Substitutions in a nanobody against a DUF937 protein

The target was a DUF937 domain-containing protein from Pseudomonadota: MLSGGLGDLLNQLQQGGHGETANSWVGKGQNKPIAPGDLASALGADQIESLSAQSGLSREELLSGLSQYLPQVIDHLTPDGRLPTENELSGRI

The starting binder was this nanobody, numbered sequentially along its chain: EVQLLESGGGLVQPGGSLRLSCAASGFRISPHLMSWVRQAPGKGPEWVSGILSIIDVAYYARSVEGRFTISRDNSKNTLYLQMNSLRAEDTAVYYCAKDKPGHGSRPDLSFDHRGQGTLVTVSS

Modelled complex:
């Protein structure tokens, strides 16, 4: 489900009340942290199960890893200072 | 203790291909952001590519996009870089690295760990 759906995750964070945090990762300033619990709430149980199955990681491992690394990954993918569009993400398979 | 060991470098003609490997020990690569970084003679380090397996995302510097492919094998705890269509400007020592969490800019010198590197020379 999220295996190339990073754009879906970002949209979900944006629309689910974590937009300010996600936007900080795109901006040039300090990235705001996101707690594993907030990630879990934004993703929902079905997506967490999909990520766990896809990655082979436990729920705790995947949430901790995402919490730690997601801001950096998004920063690398947004060199122009904006969230990537579906087209930009879909072209990176 | 954490160790990263790069291999697979060598001398290759322009247009050729090489596959680099990075064997990790002391930690699992799967929950971490892993990167390849290179340093050409007389230049500073340059980030090349990164992979976060949790969400199956790989991404590349513009200079190598379309030519290099990062991948990994979790069962062997090993990171790979397939380099195709090599050019003289790709000549460098290549390092694999475990990136620091929360690093908001390019992961040039801000790594938790990196290996000794493997030399790639592209020369006609």
């Amino acid at each position: 489900m999220l295996s190339g759906g990073l754009g879906d995750l970002l949209n979900q964070l944006q629309q689910g009340g974590h937009g300010e945090t996600a936007n900080s990762w795109v901006g040039k300033g300090q990235n705001k942290p996101i707690a594993p619990g907030d990630l879990a709430s934004a993703l929902g149980a079905d997506q967490i199960e999909s990520l766990s199955a896809q990655s082979g990681l436990s729920r705790e491992e995947l949430l901790s890893g995402l919490s730690q690394y997601l801001p950096q990954v998004i920063d690398h993918l947004t060199p122009d200072g904006r969230l990537p569009t579906e087209n930009e993400l879909s072209g990176r398979i | 203790e954490v160790q990263l060991l790069e291999s697979g470098g060598g001398l290759v003609q322009p247009g050729g291909s090489l596959r680099l490997s990075c064997a990790a020990s002391g930690f699992r690569i799967s929950p971490h952001l892993m990167s390849w970084v290179r340093q050409a003679p007389g230049k500073g380090p340059e980030w090349v590519s990164g992979i976060l397996s949790i969400i199956d995302v790989a991404y590349y510097a513009r200079s190598v996009e379309g030519r290099f492919t990062i991948s990994r094998d979790n069962s062997k705890n090993t990171l790979y870089l397939q380099m195709n269509s090599l050019r003289a400007e790709d000549t460098a020592v290549y390092y694999c690295a475990k990136d620091k969490p929360g690093h908001g800019s390019r992961p040039d010198l801000s790594f938790d760990h990196r290996g000794q590197g493997t030399l790639v020379t592209v020369s006609s």

Nothing here was measured; every structure and every outcome was a computed prediction.

1. The first variant put phenylalanine in place of the binder's Leu33 and asparagine in place of Pro101. The leucine had rested on target Tyr69, Gln72 and Val73, the proline on Gln68 and Tyr69. The variant was predicted to bind far worse, so the starting design remained the reference. It could not be placed reliably on the target, leaving no contacts to interpret.

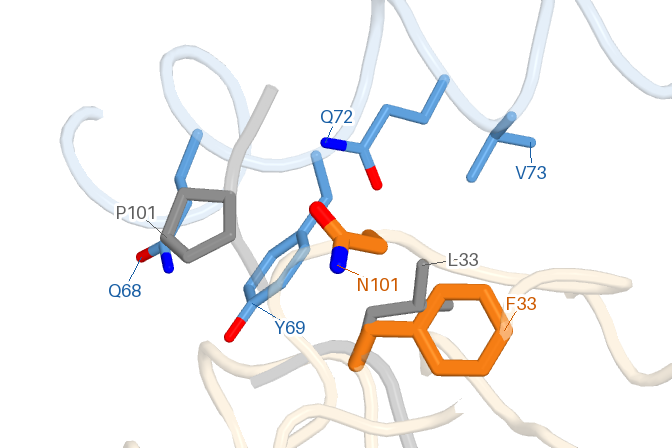
Phenylalanine in place of Leu33 and asparagine in place of Pro101, with old side chains gray, new ones orange, and target Gln68, Tyr69, Gln72 and Val73 blue. Throughout, dashed lines are the polar contacts of just the one model drawn; the discussion ignores those that don't recur across predictions.

2. Next came leucine in place of His103, lysine in place of Ser105 and leucine in place of Ser110, all in CDR3. Only Ser105 had reached the target, grazing Asp75. This variant ranked higher and became the reference. Leu103 lay against target Asn31, Pro33 and Pro71, its backbone hydrogen-bonding to Asn31, while Lys105 met Asp75 and bonded to the Gly29 backbone. Leu110 made no lasting contact, so the other two probably supplied the gain.

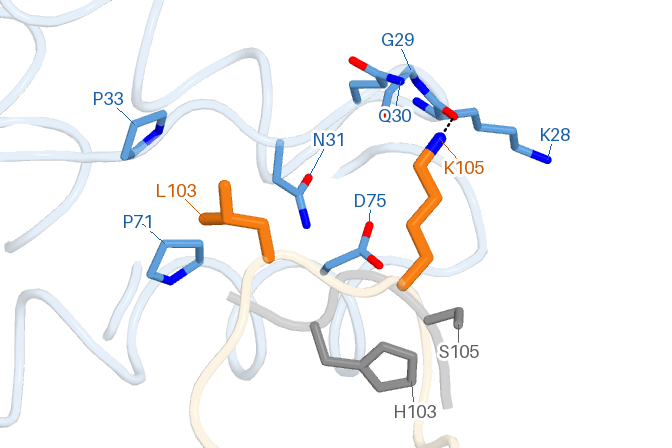
Lysine in place of Ser105 and leucine in place of His103, with target Gly29, Asn31, Pro33, Pro71 and Asp75.

3. Asparagine went in place of both His32 and Asp99. Each had hydrogen-bonded to target Tyr69, the aspartate through its backbone. The pair came out ahead in the prediction and was kept. Both bonds persisted, and binder Lys100 and Gly102 gained backbone bonds to target Gln72 and Gln68, perhaps because CDR3 settled better.

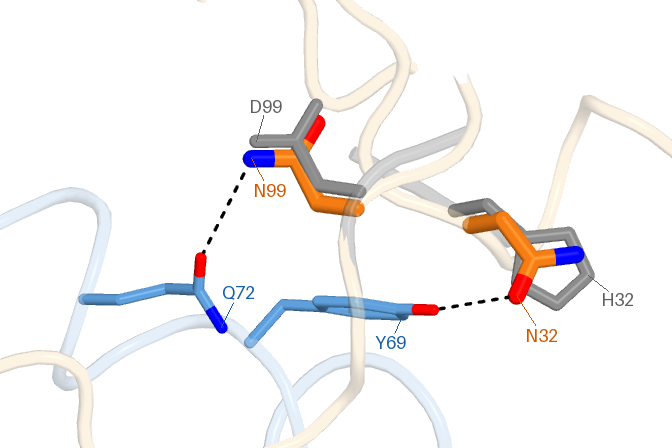
Asparagine in place of His32 and Asp99, beside target Tyr69 and Gln72.

4. Glycine in place of Pro31 accompanied threonine in place of Gly102. The proline had touched target Leu57, and the backbone of Gly102 had bonded to Gln68 and Gln72. Predicted binding improved, and both were carried forward. Gly31 only skimmed the target, while Thr102 lost the Gln68 bond but added packing against Gln72. Binder Arg28 gained a bond to the target's Gly56 backbone, possibly helped by a more flexible CDR1.

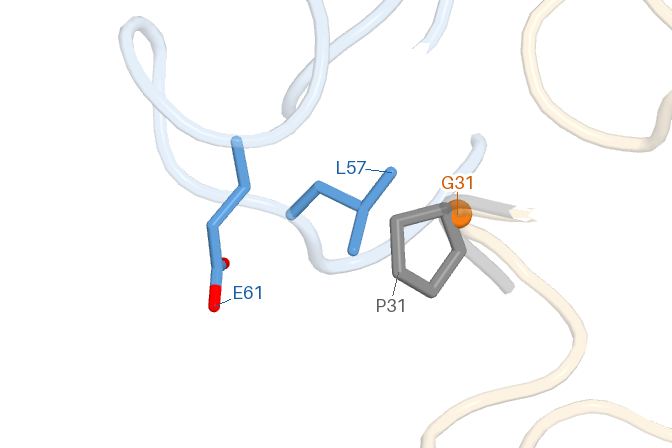
Glycine in place of Pro31, near target Leu57 and Glu61.

5. This variant had valine in place of Ile54, aspartate in place of Asn99 and serine in place of Arg106. Ile54 had sat among target Leu57, Leu62, Gly65 and Leu66; Asn99 had bonded to Tyr69, and Arg106 had reached Asp75 and Pro79. It ranked far lower and was dropped. Valine missed Gly65, serine lost contact, and aspartate kept its backbone bond. Shorter side chains may have loosened two parts of the interface together.

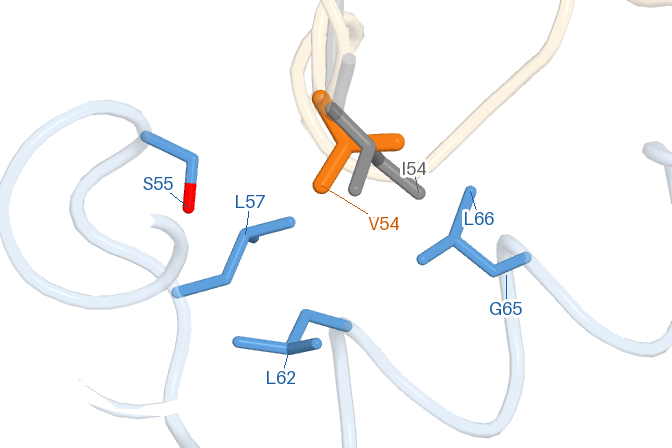
Valine in place of Ile54, among target Leu57, Leu62, Gly65 and Leu66.

6. Phenylalanine went in place of Ile55, isoleucine in place of Leu103 and asparagine in place of Asp108. Ile55 had touched target Leu2, Leu51 and Leu66, Leu103 had covered Asn31, Pro33 and Pro71, and Asp108 had bonded to His76. The result was expected to be a weaker binder, and the reference stood. Phenylalanine traded Leu2 for Gly5, Leu6 and Leu9, but the Asn31 packing and His76 bond disappeared, perhaps outweighing that wider reach.

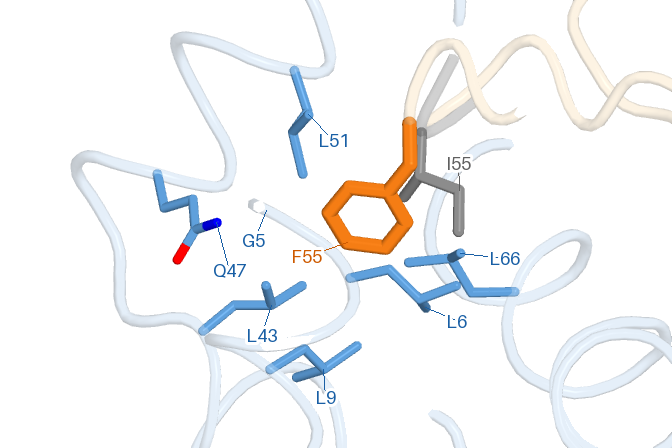
Phenylalanine in place of Ile55, with target Gly5, Leu6, Leu9, Leu51 and Leu66.

7. Tryptophan in place of Leu33 was paired with threonine in place of Pro101. The old residues had shared target Tyr69, with leucine also on Gln72 and Val73 and proline on Gln68. The pair came out far behind in the prediction and was discarded. Tryptophan additionally reached target His76, but threonine left Gln68, and binder Asn99 lost its bond to Tyr69. The bulky ring or the loss of proline's rigidity may have shifted CDR3.

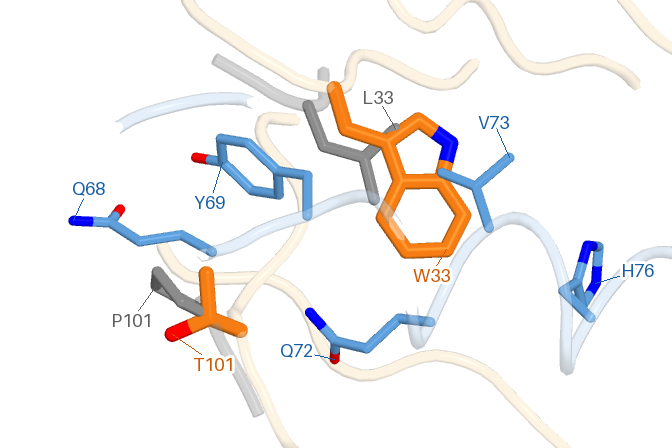
Tryptophan in place of Leu33 and threonine in place of Pro101, along target Gln68, Tyr69, Gln72, Val73 and His76.

8. Alanine went in place of Ser30, which had leaned on target Leu57, and lysine in place of Gly104, which had brushed Asn31 and Asp75. This variant was predicted to bind better and became the reference. Both positions kept the same partners, and binder Val57 left target Leu6, so the contacts did not explain the gain. Alanine may simply have suited a nonpolar neighbour better than serine did.

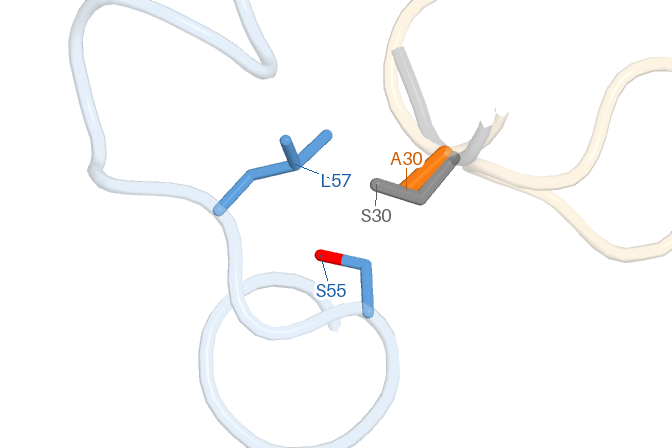
Alanine in place of Ser30, beside target Ser55 and Leu57.

9. Serine in place of Ala58 came with asparagine in place of Leu103. The alanine had hardly reached target Ile93, whereas the leucine had spanned Asn31, Pro33 and Pro71. The variant ranked lower and was set aside. Ser58 made no stable contact, and Asn103 held Asn31 but neither proline. A polar amide was probably a poor partner for those nonpolar rings.

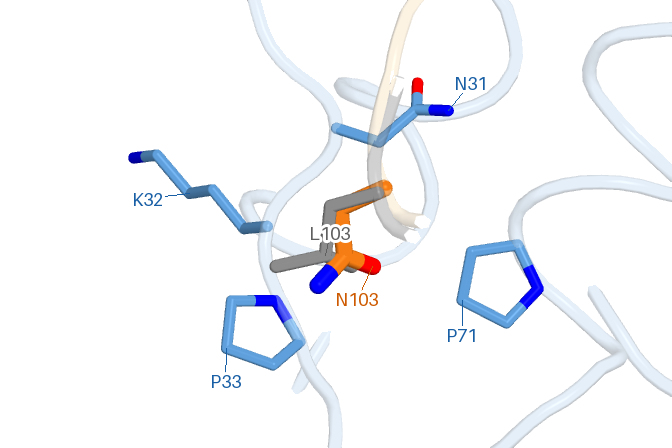
Asparagine in place of Leu103, with target Asn31, Pro33 and Pro71.

10. Methionine went in place of Ala30, a neighbour of target Leu57, and valine in place of Leu103, on the patch formed by Asn31, Pro33 and Pro71. Predicted binding was far worse, and neither was kept. Methionine added target Ser55, but valine fell short of Pro71, and binder Thr102 lost its bond to Gln72. Being nonpolar was apparently insufficient at position 103 without leucine's length, although methionine could also have contributed.

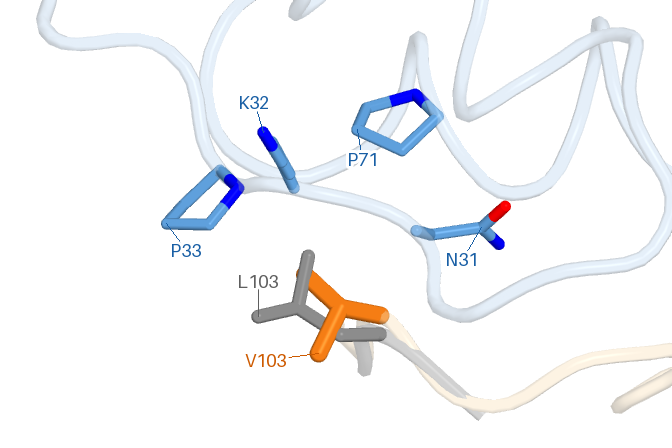
Valine in place of Leu103, with target Asn31, Pro33 and Pro71.

11. This variant carried threonine in place of Ala30, histidine in place of Gly31 and isoleucine in place of Leu52. Ala30 had touched target Leu57, Gly31 had skimmed Leu57, Gly65 and Tyr69, and Leu52 had pressed on Tyr69 and Val73. It ranked far below the reference, which stayed. Histidine bonded to the target's Glu61 backbone, but binder Arg28 lost its salt bridge to that residue, and Thr30 and Ile52 made only glancing contact. The histidine may have crowded out the arginine.

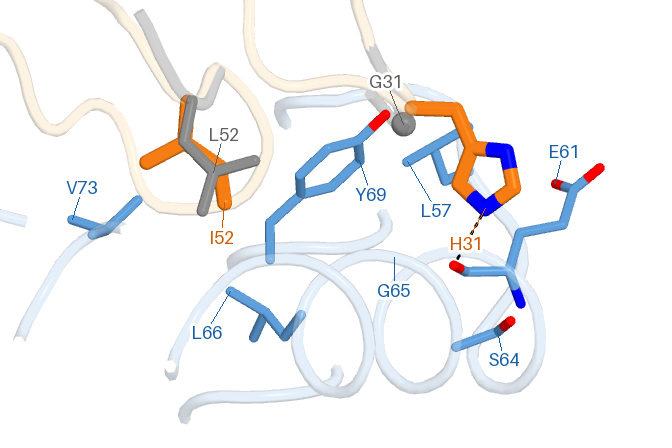
Histidine in place of Gly31 and isoleucine in place of Leu52, with target Glu61, Gly65, Leu66, Tyr69 and Val73.

12. Methionine went in place of Asn32, phenylalanine in place of Leu33 and histidine in place of Leu52. All had touched target Tyr69, the asparagine with a hydrogen bond, and both leucines had met Val73. Expected to be a much weaker binder, the variant was dropped. The packing partners remained, but that hydrogen bond vanished, as did binder Arg28's salt bridge. Rings may have fitted this helix surface less well than leucines.

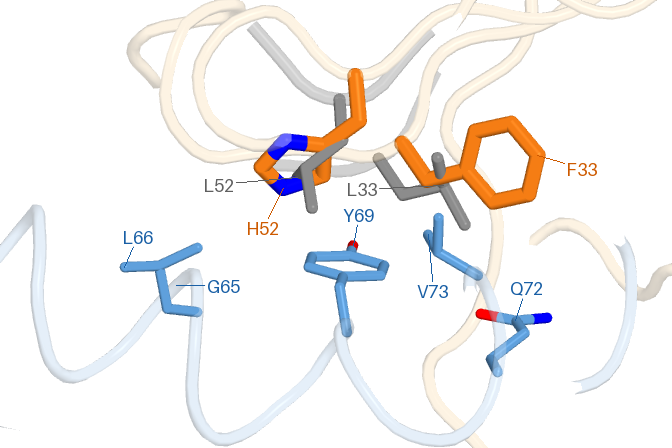
Phenylalanine in place of Leu33 and histidine in place of Leu52, facing target Tyr69, Gln72 and Val73.

13. Leucine in place of Tyr59 joined histidine in place of Pro101. The tyrosine had lain on target His76 and Leu77, the proline on Gln68 and Tyr69. The prediction put this variant far behind, leaving the reference unchanged. Those partners were retained, and histidine even hydrogen-bonded to Gln68 and Tyr69, though binder Thr102 lost its Gln72 bond. The contacts hardly explained so large a fall; proline's restraint of the loop may have mattered more.

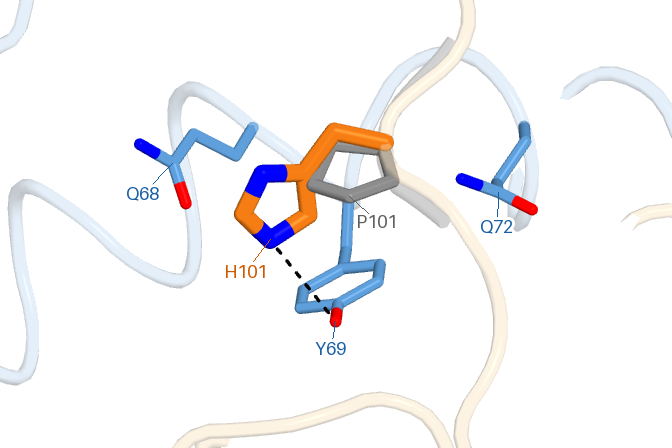
Histidine in place of Pro101, beside target Gln68, Tyr69 and Gln72.

14. Lysine went in place of Arg28 and tyrosine in place of Leu103. The arginine had engaged target Glu61 and the Gly56 backbone, the leucine Asn31, Pro33 and Pro71. This pair was predicted to bind worse and was not retained. Lysine preserved the salt bridge but not the Gly56 bond. Tyrosine covered both prolines and bonded to the target's Ser67 backbone, yet stopped packing against Asn31. Either loss could have been responsible.

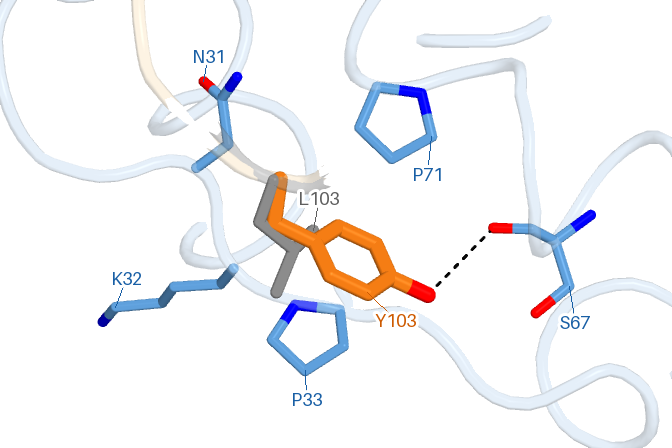
Tyrosine in place of Leu103, with target Asn31, Pro33, Ser67 and Pro71.

15. Asparagine was put in place of both Ile55 and Leu103, whose target partners had been Leu2, Leu51 and Leu66, and Asn31, Pro33 and Pro71, respectively. The variant ranked much lower and was discarded. Asn55 merely grazed target Leu51 and Gln54, while Asn103 held only backbone bonds to Asn31. Giving up two nonpolar patches was the likely cost.

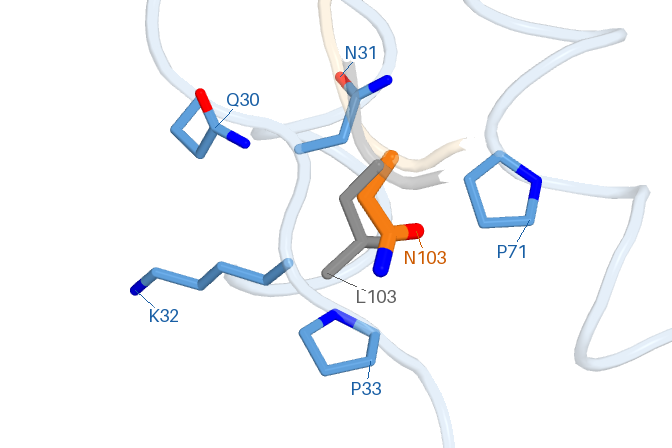
Asparagine in place of Leu103, near target Gln30, Asn31, Pro33 and Pro71.

16. Asparagine in place of Tyr59 came with leucine in place of Lys105. Tyr59 had covered target His76 and Leu77. Lys105 had formed a salt bridge with target Asp75 and hydrogen bonds to Asn31 and the backbones of Ser24, Trp25, Gly27 and Gly29. A far weaker binder was predicted, and the reference held. Asn59 exchanged His76 for a bond to target Arg92, and Leu105 only rested on Lys28 and Gly29. Leucine could not replace the ammonium group's polar bonds, which probably explained much of the drop.

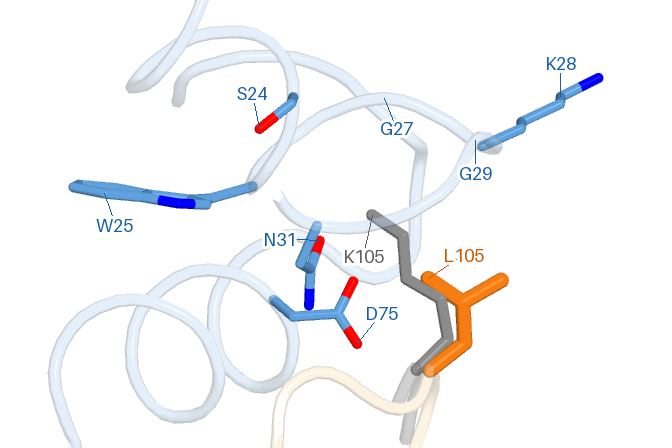
Leucine in place of Lys105, with target Ser24, Trp25, Gly27, Lys28, Gly29, Asn31 and Asp75.

17. Leucine in place of Lys105 was then combined with asparagine in place of Pro101. The lysine had linked the target's Gly29 loop to Asp75, and the proline had sat on Gln68 and Tyr69. This variant came out far behind in the prediction and was dropped. Asn101 kept proline's partners and added a bond to Gln68, but Leu105 scarcely reached Asp75, and binder Arg106 lost its bond there. The missing lysine network again seemed a likely cause.

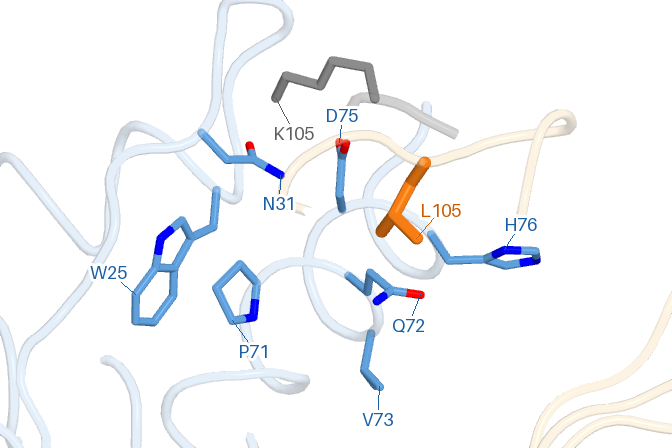
Leucine in place of Lys105, near target Trp25, Asn31 and Asp75.

18. Valine went in place of Leu52, which had touched target Tyr69 and Val73, and tryptophan in place of Arg106, which had bonded to Asp75 and the Pro79 backbone. The variant ranked lower, and neither substitution was kept. Valine no longer reached Tyr69. Tryptophan kept the backbone bond to Asp75 and met target His76 but lost Pro79, so the new packing apparently failed to cover the losses.

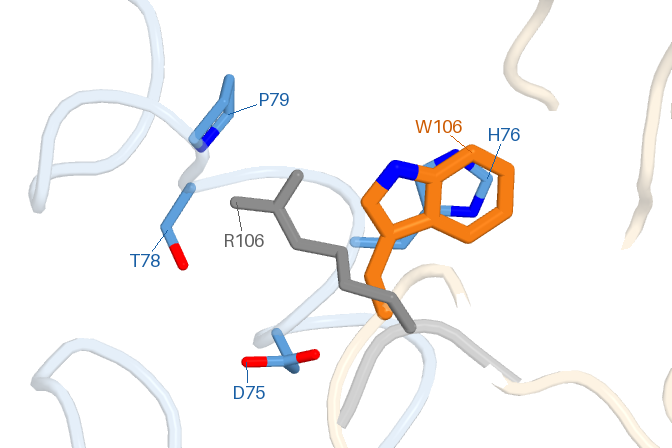
Tryptophan in place of Arg106, beside target Asp75, His76 and Pro79.

The best design overall was variant 8, which had a confidently modelled interface and was predicted to bind far better than the start: EVQLLESGGGLVQPGGSLRLSCAASGFRIAGNLMSWVRQAPGKGPEWVSGILSIIDVAYYARSVEGRFTISRDNSKNTLYLQMNSLRAEDTAVYYCAKNKPTLKKRPDLLFDHRGQGTLVTVSS

It carried Ala30, Gly31 and Asn32 in CDR1, and Asn99, Thr102, Leu103, Lys104, Lys105 and Leu110 in CDR3.

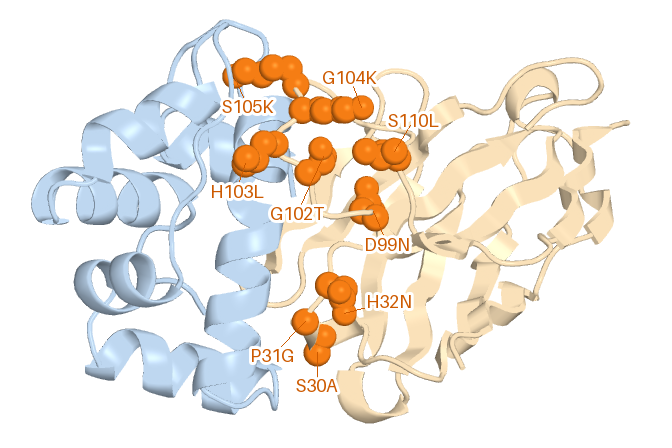
The final complex, with the target pale blue, the binder pale orange and side chains that differ from the start as orange spheres.

Because substitutions always came in groups, the preferences of single positions remained inferences. The predictions favored a nonpolar core against the target's helices: binder Leu33 and Leu52 on target Tyr69 and Val73, binder Ile54 and Ile55 among the leucines around target Leu66, and binder Tyr59 on target His76 and Leu77. Around that core they favored binder Arg28 paired with target Glu61, small residues at 30 and 31, a hydrogen-bonding side chain at 32 and proline at 101.

Further along CDR3, they favored leucine at 103, the only residue tried there that packed against target Asn31, Pro33 and Pro71 together, and lysine at 105 to join the target's backbone around Gly27 to Asp75. Binder Arg106 and Asp108 added polar support nearby. The changes to avoid, by these predictions, were rings at 33, shorter or polar side chains on the nonpolar patches, replacement of Pro101 and a nonpolar residue at 105, even when the variant gained a new contact.